# Side-chain swaps in a minibinder against a bacterial SGNH hydrolase-type esterase domain-containing protein

Target sequence: MKNILCYGDSNTWGNIAGSMNLELRLAKRYEYGVRWTSVLQQILGDKFHIIEAGLNGRTTALDEKIIARPSRNGLTMLPGIIEMHYPLDLVIFMLGTNDLKIEFNVTLEKITQNMQQLIHYVKNSHFGNNYGIPQVMLISPAPILQVDVPAFNLFYDDASINKSTQLAKHYENLAKEEHCAFLDAGLFVKIDHSDGVHIARDSHADLARAIAQVIQEIKL

Starting binder, 85 residues: MLSSKMKTAIENIVLLAFVFFRAGKKKSEEQVKELIKYLIKNLTVDIEEFLEELERELRKQGFTDEEIEYILDLAEEAFRELRKQ

The two are predicted to dock like this:
Amino acid sequence: MKNILCYGDSNTWGNIAGSMNLELRLAKRYEYGVRWTSVLQQILGDKFHIIEAGLNGRTTALDEKIIARPSRNGLTMLPGIIEMHYPLDLVIFMLGTNDLKIEFNVTLEKITQNMQQLIHYVKNSHFGNNYGIPQVMLISPAPILQVDVPAFNLFYDDASINKSTQLAKHYENLAKEEHCAFLDAGLFVKIDHSDGVHIARDSHADLARAIAQVIQEIKL
Amino acid sequence: MLSSKMKTAIENIVLLAFVFFRAGKKKSEEQVKELIKYLIKNLTVDIEEFLEELERELRKQGFTDEEIEYILDLAEEAFRELRKQ
Repeated sequence: MKNILCYGDSNTWGNIAGSMNLELRLAKRYEYGVRWTSVLQQILGDKFHIIEAGLNGRTTALDEKIIARPSRNGLTMLPGIIEMHYPLDLVIFMLGTNDLKIEFNVTLEKITQNMQQLIHYVKNSHFGNNYGIPQVMLISPAPILQVDVPAFNLFYDDASINKSTQLAKHYENLAKEEHCAFLDAGLFVKIDHSDGVHIARDSHADLARAIAQVIQEIKL
Repeated sequence: MLSSKMKTAIENIVLLAFVFFRAGKKKSEEQVKELIKYLIKNLTVDIEEFLEELERELRKQGFTDEEIEYILDLAEEAFRELRKQ
């Protein structure tokens, strides 16, 4: 059985677009069988085990300073999550959207450097089968959309949107440099206009099918 | 000790302050006030206590005295307008 860790944010957790309750800071989740990680499990069958590790608000390596909650820093959290689930055959990263929030004011270059640190953690590890090295797939998140709703307006501006359209090229170059599998989620999903950030319901299956195809090509 | 709802509302207004003062494309004063009204519409709190805690958090995040006064004035105005409805 091949173990695959899906390490991501709200779009990996399965956030229903437009469901954020800003007063509670909680959202609703697409059910099992709808969110892409669960569809991926169904496509791959019982020779694979998909480990869901999406967390709303997760960044590559940035610490939140305004919202007081458990860490959303992807880099500081990764070691514990990998150690909970090894041996791993593949680690899939889809992160970067939360890094674009106005609060962080970071460049695409910094986001890419942070993503490289995540990849290097896996590549310098022994958490694969027989203490080998897990393979890595890097997924660039789909660009965010301009919408005029509170859940978008607290976090993103035109600069965020502009950076989001360029992230796939930066991640594609990084994946080539690091010899990782690569997928541009923006080619397969629609972002729901209800909040401009989250993958539309029906696009989760499209993303799962695209990821499954890449997994078959890399031969775990 | 702040209630969970009061703390979350303060966090949201501080995020809005970043948008208002730091984003490249500025929203109008009226747009900011209407968003504040949306963020506090279901909140039942002592307004003076709310504004005091909001000021403390804005200062912690490095906003200037002028920026803080501006946001506090908008927040107080938003509370006043909601009470009239």

The site on this esterase-family target combined loop residues (Leu22 to Arg25, Lys65 to Ala68, and Asp157) with helical ones (Ile102, Glu103, Pro150, Asn153 to Phe155, Asp158 and Ala159), mixing hydrophobic and charged side chains. All structures were predicted, and every outcome was computed from them rather than measured. Each round applied its swaps to the running best, initially the starting binder.

## 1. Asn42→Val

The modelled interface deteriorated with Asn42→Val. In a binder loop, Asn42 had both touched and hydrogen-bonded to target Glu23. Valine kept the contact, but its side chain cannot form that bond, which probably contributed to the decline.

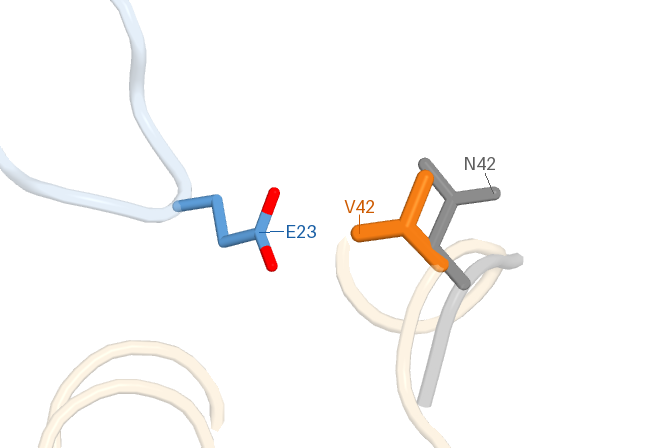
Asn42→Val beside target Glu23, with the old side chain gray, the new one orange and target residues blue. The close-ups each come from a single predicted structure, whose polar contacts are dashed; the text follows the consensus of the predictions, so the two can differ.

## 2. Glu11→Lys/Phe18→Ile/Lys41→Gln

Glu11→Lys/Phe18→Ile/Lys41→Gln caused a large deterioration. In helix 1, Glu11 had formed a salt bridge with target Arg25 and Phe18 had rested on target Ile66, while Lys41 in helix 2 only grazed the target. The variant could not be placed reliably, so repulsion between the new lysine and target Arg25 remained a conjecture.

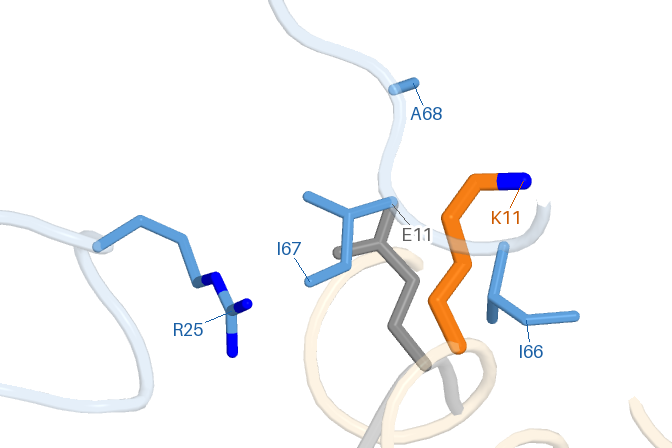
Glu11→Lys with target Arg25, Ile66, Ile67 and Ala68.

## 3. Leu35→Val

With Leu35→Val, the modelled interface deteriorated. Leucine in helix 2 had lain against target Pro150, whereas valine scarcely reached it. The shorter side chain probably left this hydrophobic contact underfilled.

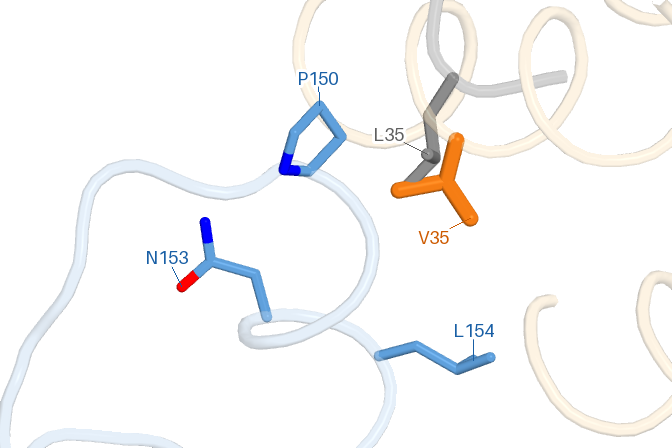
Leu35→Val with target Pro150, Asn153 and Leu154.

## 4. Ala23→Gly

Ala23→Gly improved the modelled interface and was carried forward. This binder loop position largely gave up its packing against target Asp157, but binder Phe18 gained contact with target Glu103, and binder Val19 with target Phe155. Removing the methyl group may have let helix 1 settle more closely.

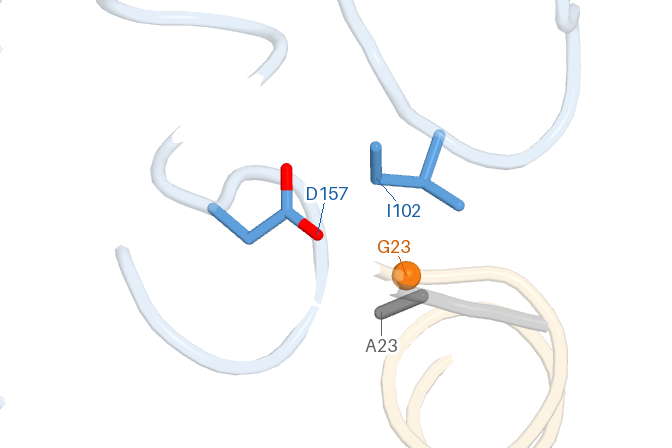
Ala23→Gly with target Ile102 and Asp157.

## 5. Val19→Asn/Tyr38→His/Gln61→Leu

The modelled interface deteriorated after Val19→Asn/Tyr38→His/Gln61→Leu. Position 19 in helix 1 still touched target Ile102, but traded packing against target Leu154 and Phe155 for a hydrogen bond to the backbone of target Asn153. His38 in helix 2 stayed on target Pro150, while Leu61 in helix 3 lost glutamine's bond to the backbone of target Lys65. No single swap could be blamed.

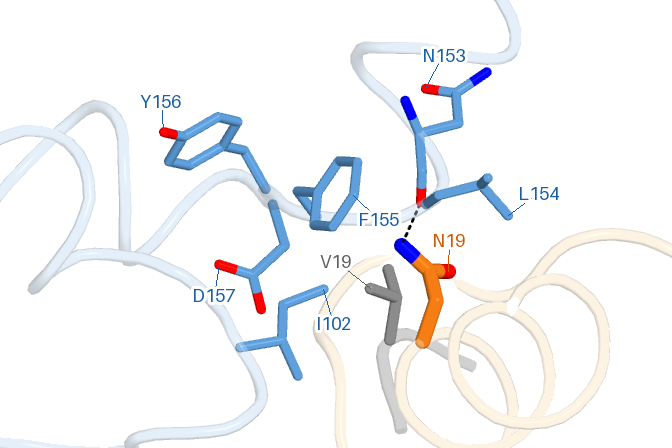
Val19→Asn with target Ile102 and Asn153 to Asp157.

## 6. Thr8→Ile/Phe18→Tyr/Val19→Asn

Thr8→Ile/Phe18→Tyr/Val19→Asn improved the modelled interface, and all three helix 1 swaps joined Gly23 in the running best. Ile8 extended threonine's contact with target Glu23 to Leu24 and Arg25, and Tyr18 preserved the ring's contacts with target Ile66 and Glu103. Asn19 now hydrogen-bonded to the target backbone at Glu103 and Leu154, a role suited to an amide that can both donate and accept. Binder Lys26 also gained a salt bridge with target Asp157. Since Val19→Asn had also appeared in round 5, the accompanying swaps evidently mattered.

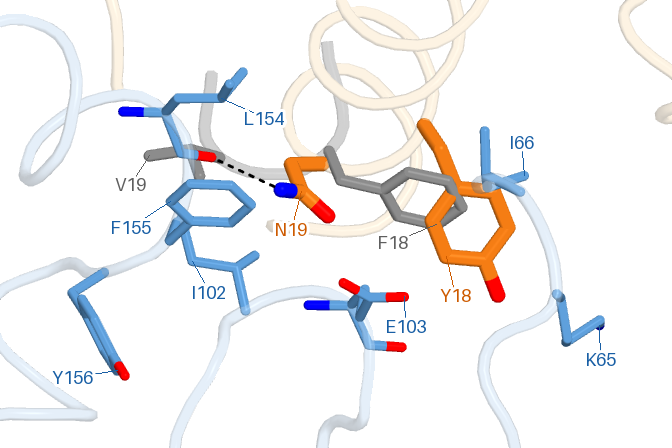
Val19→Asn and Phe18→Tyr with target residues including Ile66, Ile102, Glu103 and Leu154.

## 7. Lys7→Pro/Asn12→Asp/Asn19→Phe

A steep deterioration followed Lys7→Pro/Asn12→Asp/Asn19→Phe. Asp12 formed a salt bridge with target Arg25 but lost asparagine's bond to the backbone of target Leu22. Phe19 touched target Ile102 and Asp157 while forfeiting both backbone bonds. Position 7 had no stable target contact before or after, although proline may have strained helix 1.

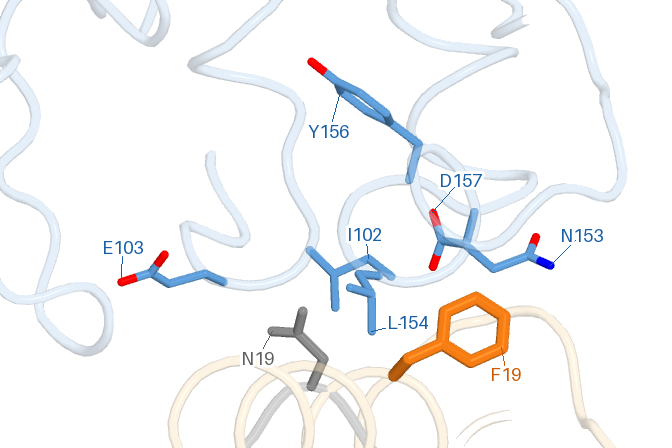
Asn19→Phe with target residues including Ile102, Glu103, Leu154 and Asp157.

## 8. Asn12→Thr/Leu16→Ile/Tyr38→Ile

Under Asn12→Thr/Leu16→Ile/Tyr38→Ile, the modelled interface deteriorated sharply. Thr12 still bonded to target Arg25, but not to the backbone of target Leu22, and Ile38 lost tyrosine's contacts with target Leu22 and Pro150. Closer packing of Ile16 against target Leu154 apparently could not compensate.

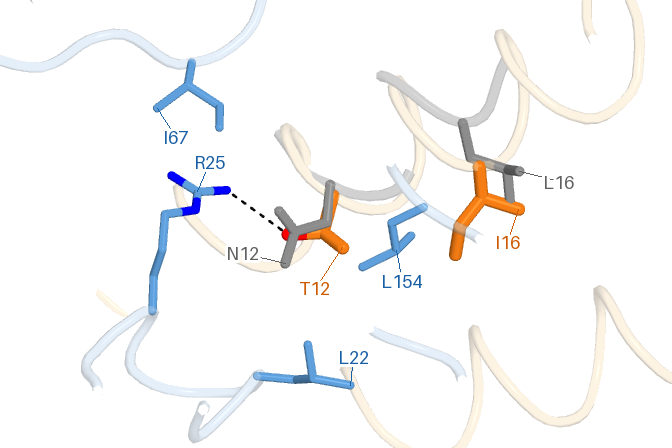
Asn12→Thr and Leu16→Ile with target Leu22, Arg25, Ile67 and Leu154.

## 9. Tyr18→His/Asn19→Ile/Tyr38→His

Tyr18→His/Asn19→Ile/Tyr38→His left the modelled interface much poorer. The smaller rings lost contacts, His18 with target Glu103 and His38 with target Leu22. Ile19 lay against target Ile102, Leu154 and Phe155, as valine once had, but could not supply asparagine's hydrogen bonds.

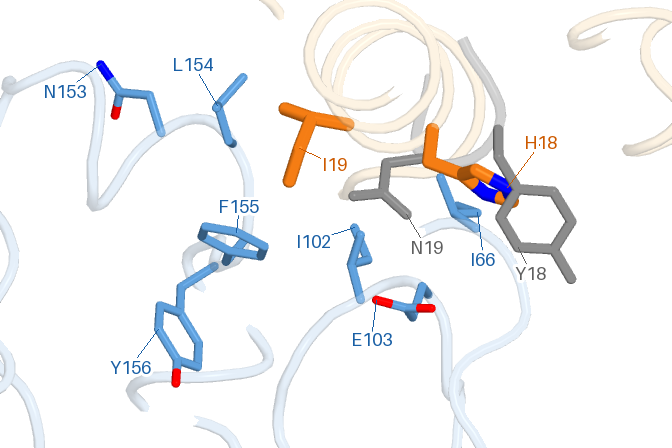
Asn19→Ile and Tyr18→His with target residues including Ile66, Ile102, Glu103 and Phe155.

## 10. Ile8→Tyr

Ile8→Tyr made the modelled interface deteriorate. Tyrosine retained target Leu24 and Arg25 as neighbours but lost Glu23, and binder Lys5 came away from target Leu24. The bulky ring probably fitted this target loop less well than a compact, branched side chain.

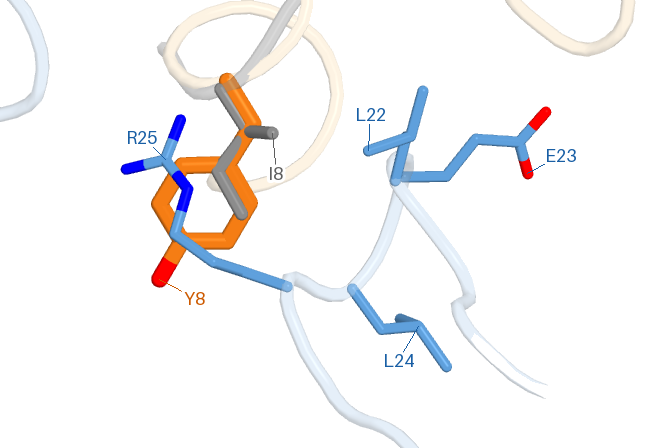
Ile8→Tyr with target Leu22 to Arg25.

## 11. Leu15→Phe

The modelled interface deteriorated greatly with Leu15→Phe. From helix 1, phenylalanine touched the same target residues as leucine: Ile66, Ile67, Glu103, Leu154 and Phe155. However, binder Tyr18 and Asn19 both lost their hold on target Glu103, suggesting that the extra bulk displaced its neighbours.

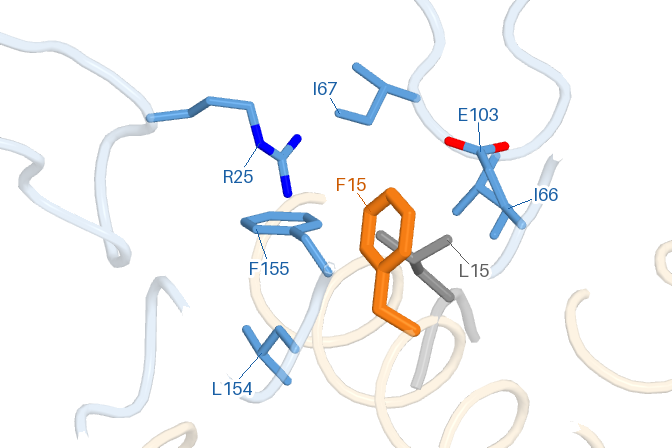
Leu15→Phe with target Arg25, Ile66, Ile67, Glu103, Leu154 and Phe155.

## 12. Val14→Gln/Leu35→His/Gln61→Met

Val14→Gln/Leu35→His/Gln61→Met brought a large deterioration. Positions 14 and 61 remained against target Ile66, and His35 added a hydrogen bond to the backbone of target Pro150. These local contacts did not explain the result, although elsewhere binder Asn19 lost its bond and packing with target Glu103.

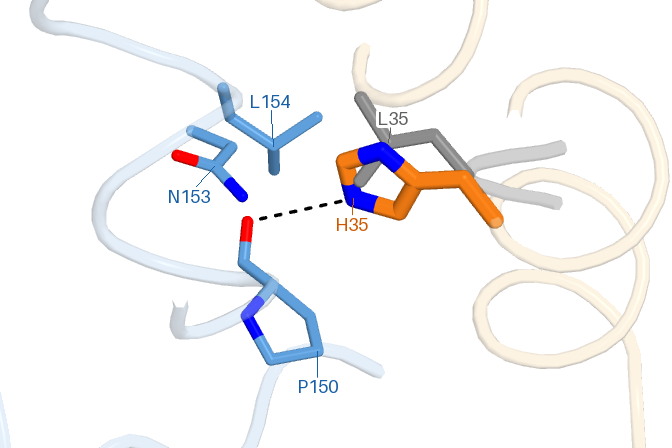
Leu35→His with target Pro150, Asn153 and Leu154.

## 13. Ile8→Gly/Glu11→Lys/Val14→Gln

After Ile8→Gly/Glu11→Lys/Val14→Gln, the modelled interface deteriorated severely. Glycine surrendered nearly all packing along target Glu23 to Arg25, Lys11 lost the salt bridge to target Arg25, and Gln14 only brushed target Ile66. As in round 2, charge reversal was a plausible contributor but was not isolated.

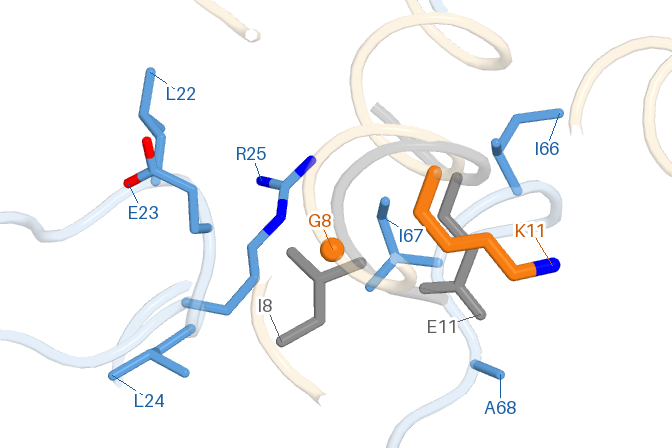
Ile8→Gly and Glu11→Lys with target Leu22 to Arg25 and Ile66 to Ala68.

## 14. Leu15→Ala

Leu15→Ala was enough for a large deterioration. Alanine still met target Leu154 and Phe155 but no longer reached Ile66, Ile67 or Glu103. Binder Asn19 also exchanged its bonds to the target backbone at Glu103 and Leu154 for one at Asn153. Together with round 11, this suggested a pocket sized for leucine.

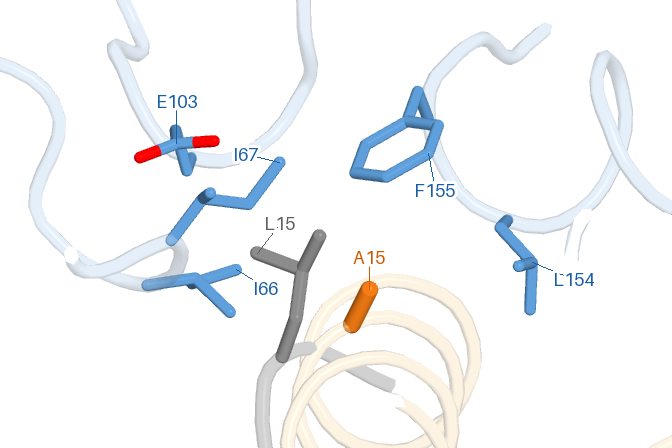
Leu15→Ala with target Ile66, Ile67, Glu103, Leu154 and Phe155.

## 15. Asn19→Ile/Lys27→Val/Gln61→His

The modelled interface deteriorated markedly with Asn19→Ile/Lys27→Val/Gln61→His. Ile19 again replaced hydrogen bonds with packing, and Val27 in the binder loop lost lysine's contact and backbone bond with target Asn153. Binder Lys26 also lost its salt bridges to target Asp157 and Asp158. These polar losses probably outweighed the contact His61 added with target Lys65.

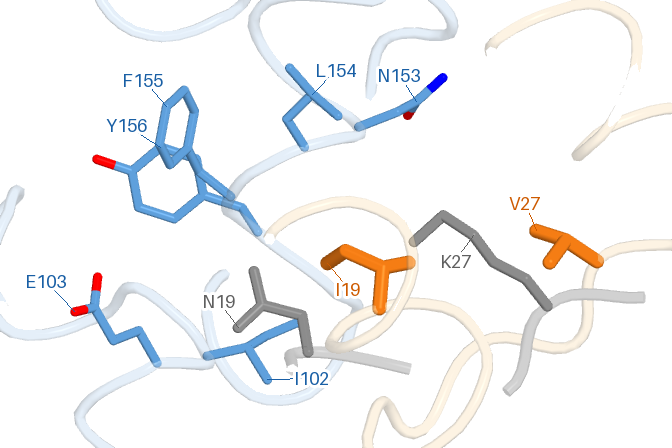
Asn19→Ile and Lys27→Val with target Ile102, Glu103 and Asn153 to Tyr156.

## 16. Leu15→Gln/Leu16→Phe/Leu39→Gln

Leu15→Gln/Leu16→Phe/Leu39→Gln produced a pronounced deterioration. Gln15 lost contact with target Ile67 and Glu103, and its amide was probably costly to bury in a mostly hydrophobic pocket. Phe16, like leucine, only skimmed target Leu154, while Gln39 in helix 2 loosened the contact with target Leu22.

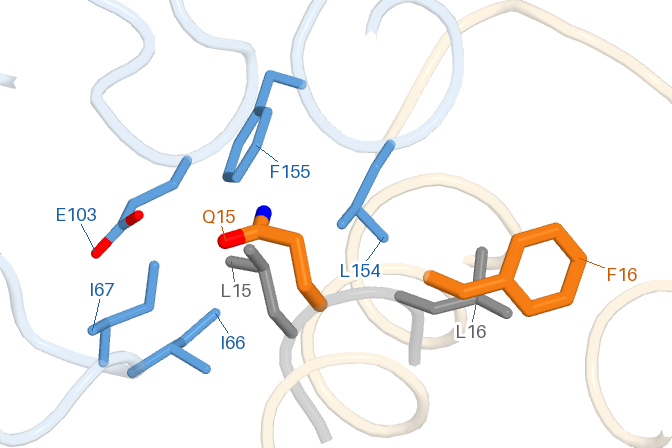
Leu15→Gln and Leu16→Phe with target Ile66, Ile67, Glu103, Leu154 and Phe155.

## 17. Ile8→Glu/Leu15→Tyr/Tyr38→Val

With Ile8→Glu/Leu15→Tyr/Tyr38→Val, the modelled interface deteriorated strongly. Glu8 gained a salt bridge to target Arg25 but left target Leu24, and Val38 lost target Leu22 and hardly reached Pro150. Tyr15 kept leucine's partners and hydrogen-bonded to target Glu103. Yet binder Tyr18 and Asn19 lost interactions with that residue, echoing the possible crowding in round 11.

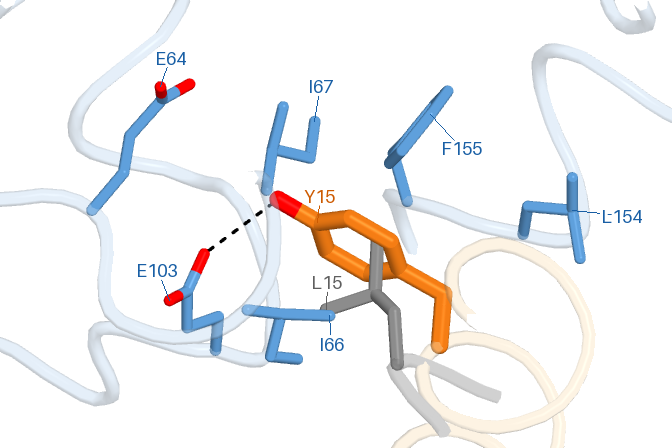
Leu15→Tyr with target Glu64, Ile66, Ile67, Glu103, Leu154 and Phe155.

## Final design and target preferences

The best design came from round 6 and carried Thr8→Ile/Phe18→Tyr/Val19→Asn/Ala23→Gly. Its interface was confidently predicted and greatly improved over the start.

Final sequence: MLSSKMKIAIENIVLLAYNFFRGGKKKSEEQVKELIKYLIKNLTVDIEEFLEELERELRKQGFTDEEIEYILDLAEEAFRELRKQ

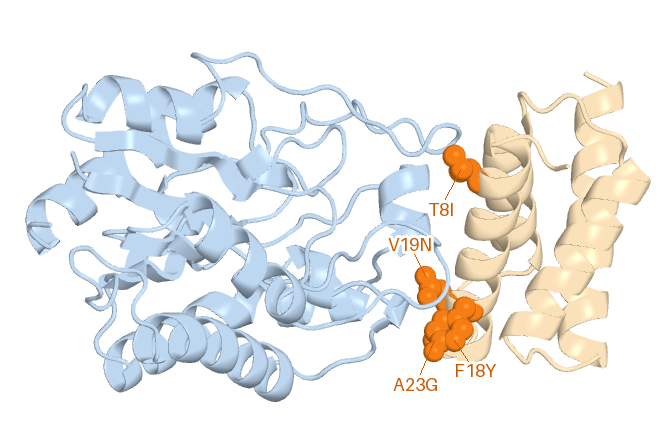
The final complex, with the target pale blue, the binder pale orange and side chains differing from the start as orange spheres.

The predictions favored a helix centred on binder Leu15, bridging target Ile66 and Ile67 to Leu154 and Phe155. Around it they favored polar partners, although none was tested alone: Glu11 for target Arg25, Asn12 for target Arg25 and the Leu22 backbone, and Asn19, in the company of Ile8 and Tyr18, for the target backbone at Glu103 and Leu154.

At the edges, the preferred binder had compact, hydrophobic Ile8, the full reach of Leu35, aromatic Tyr18 and Tyr38, and hydrogen-bonding Asn42. Its Gly23 loop presented Lys26 to target Asp157 and Asp158, and Lys27 to target Asn153.

Single swaps argued against a much smaller or an aromatic residue at binder position 15, tyrosine at 8, and valine at 35 or 42. Combined swaps argued less directly against positive charge at 11 and hydrophobic replacements for Asn19. Above all, the predictions disfavored new contacts that came at the expense of the bonds between binder Asn19 and the target backbone.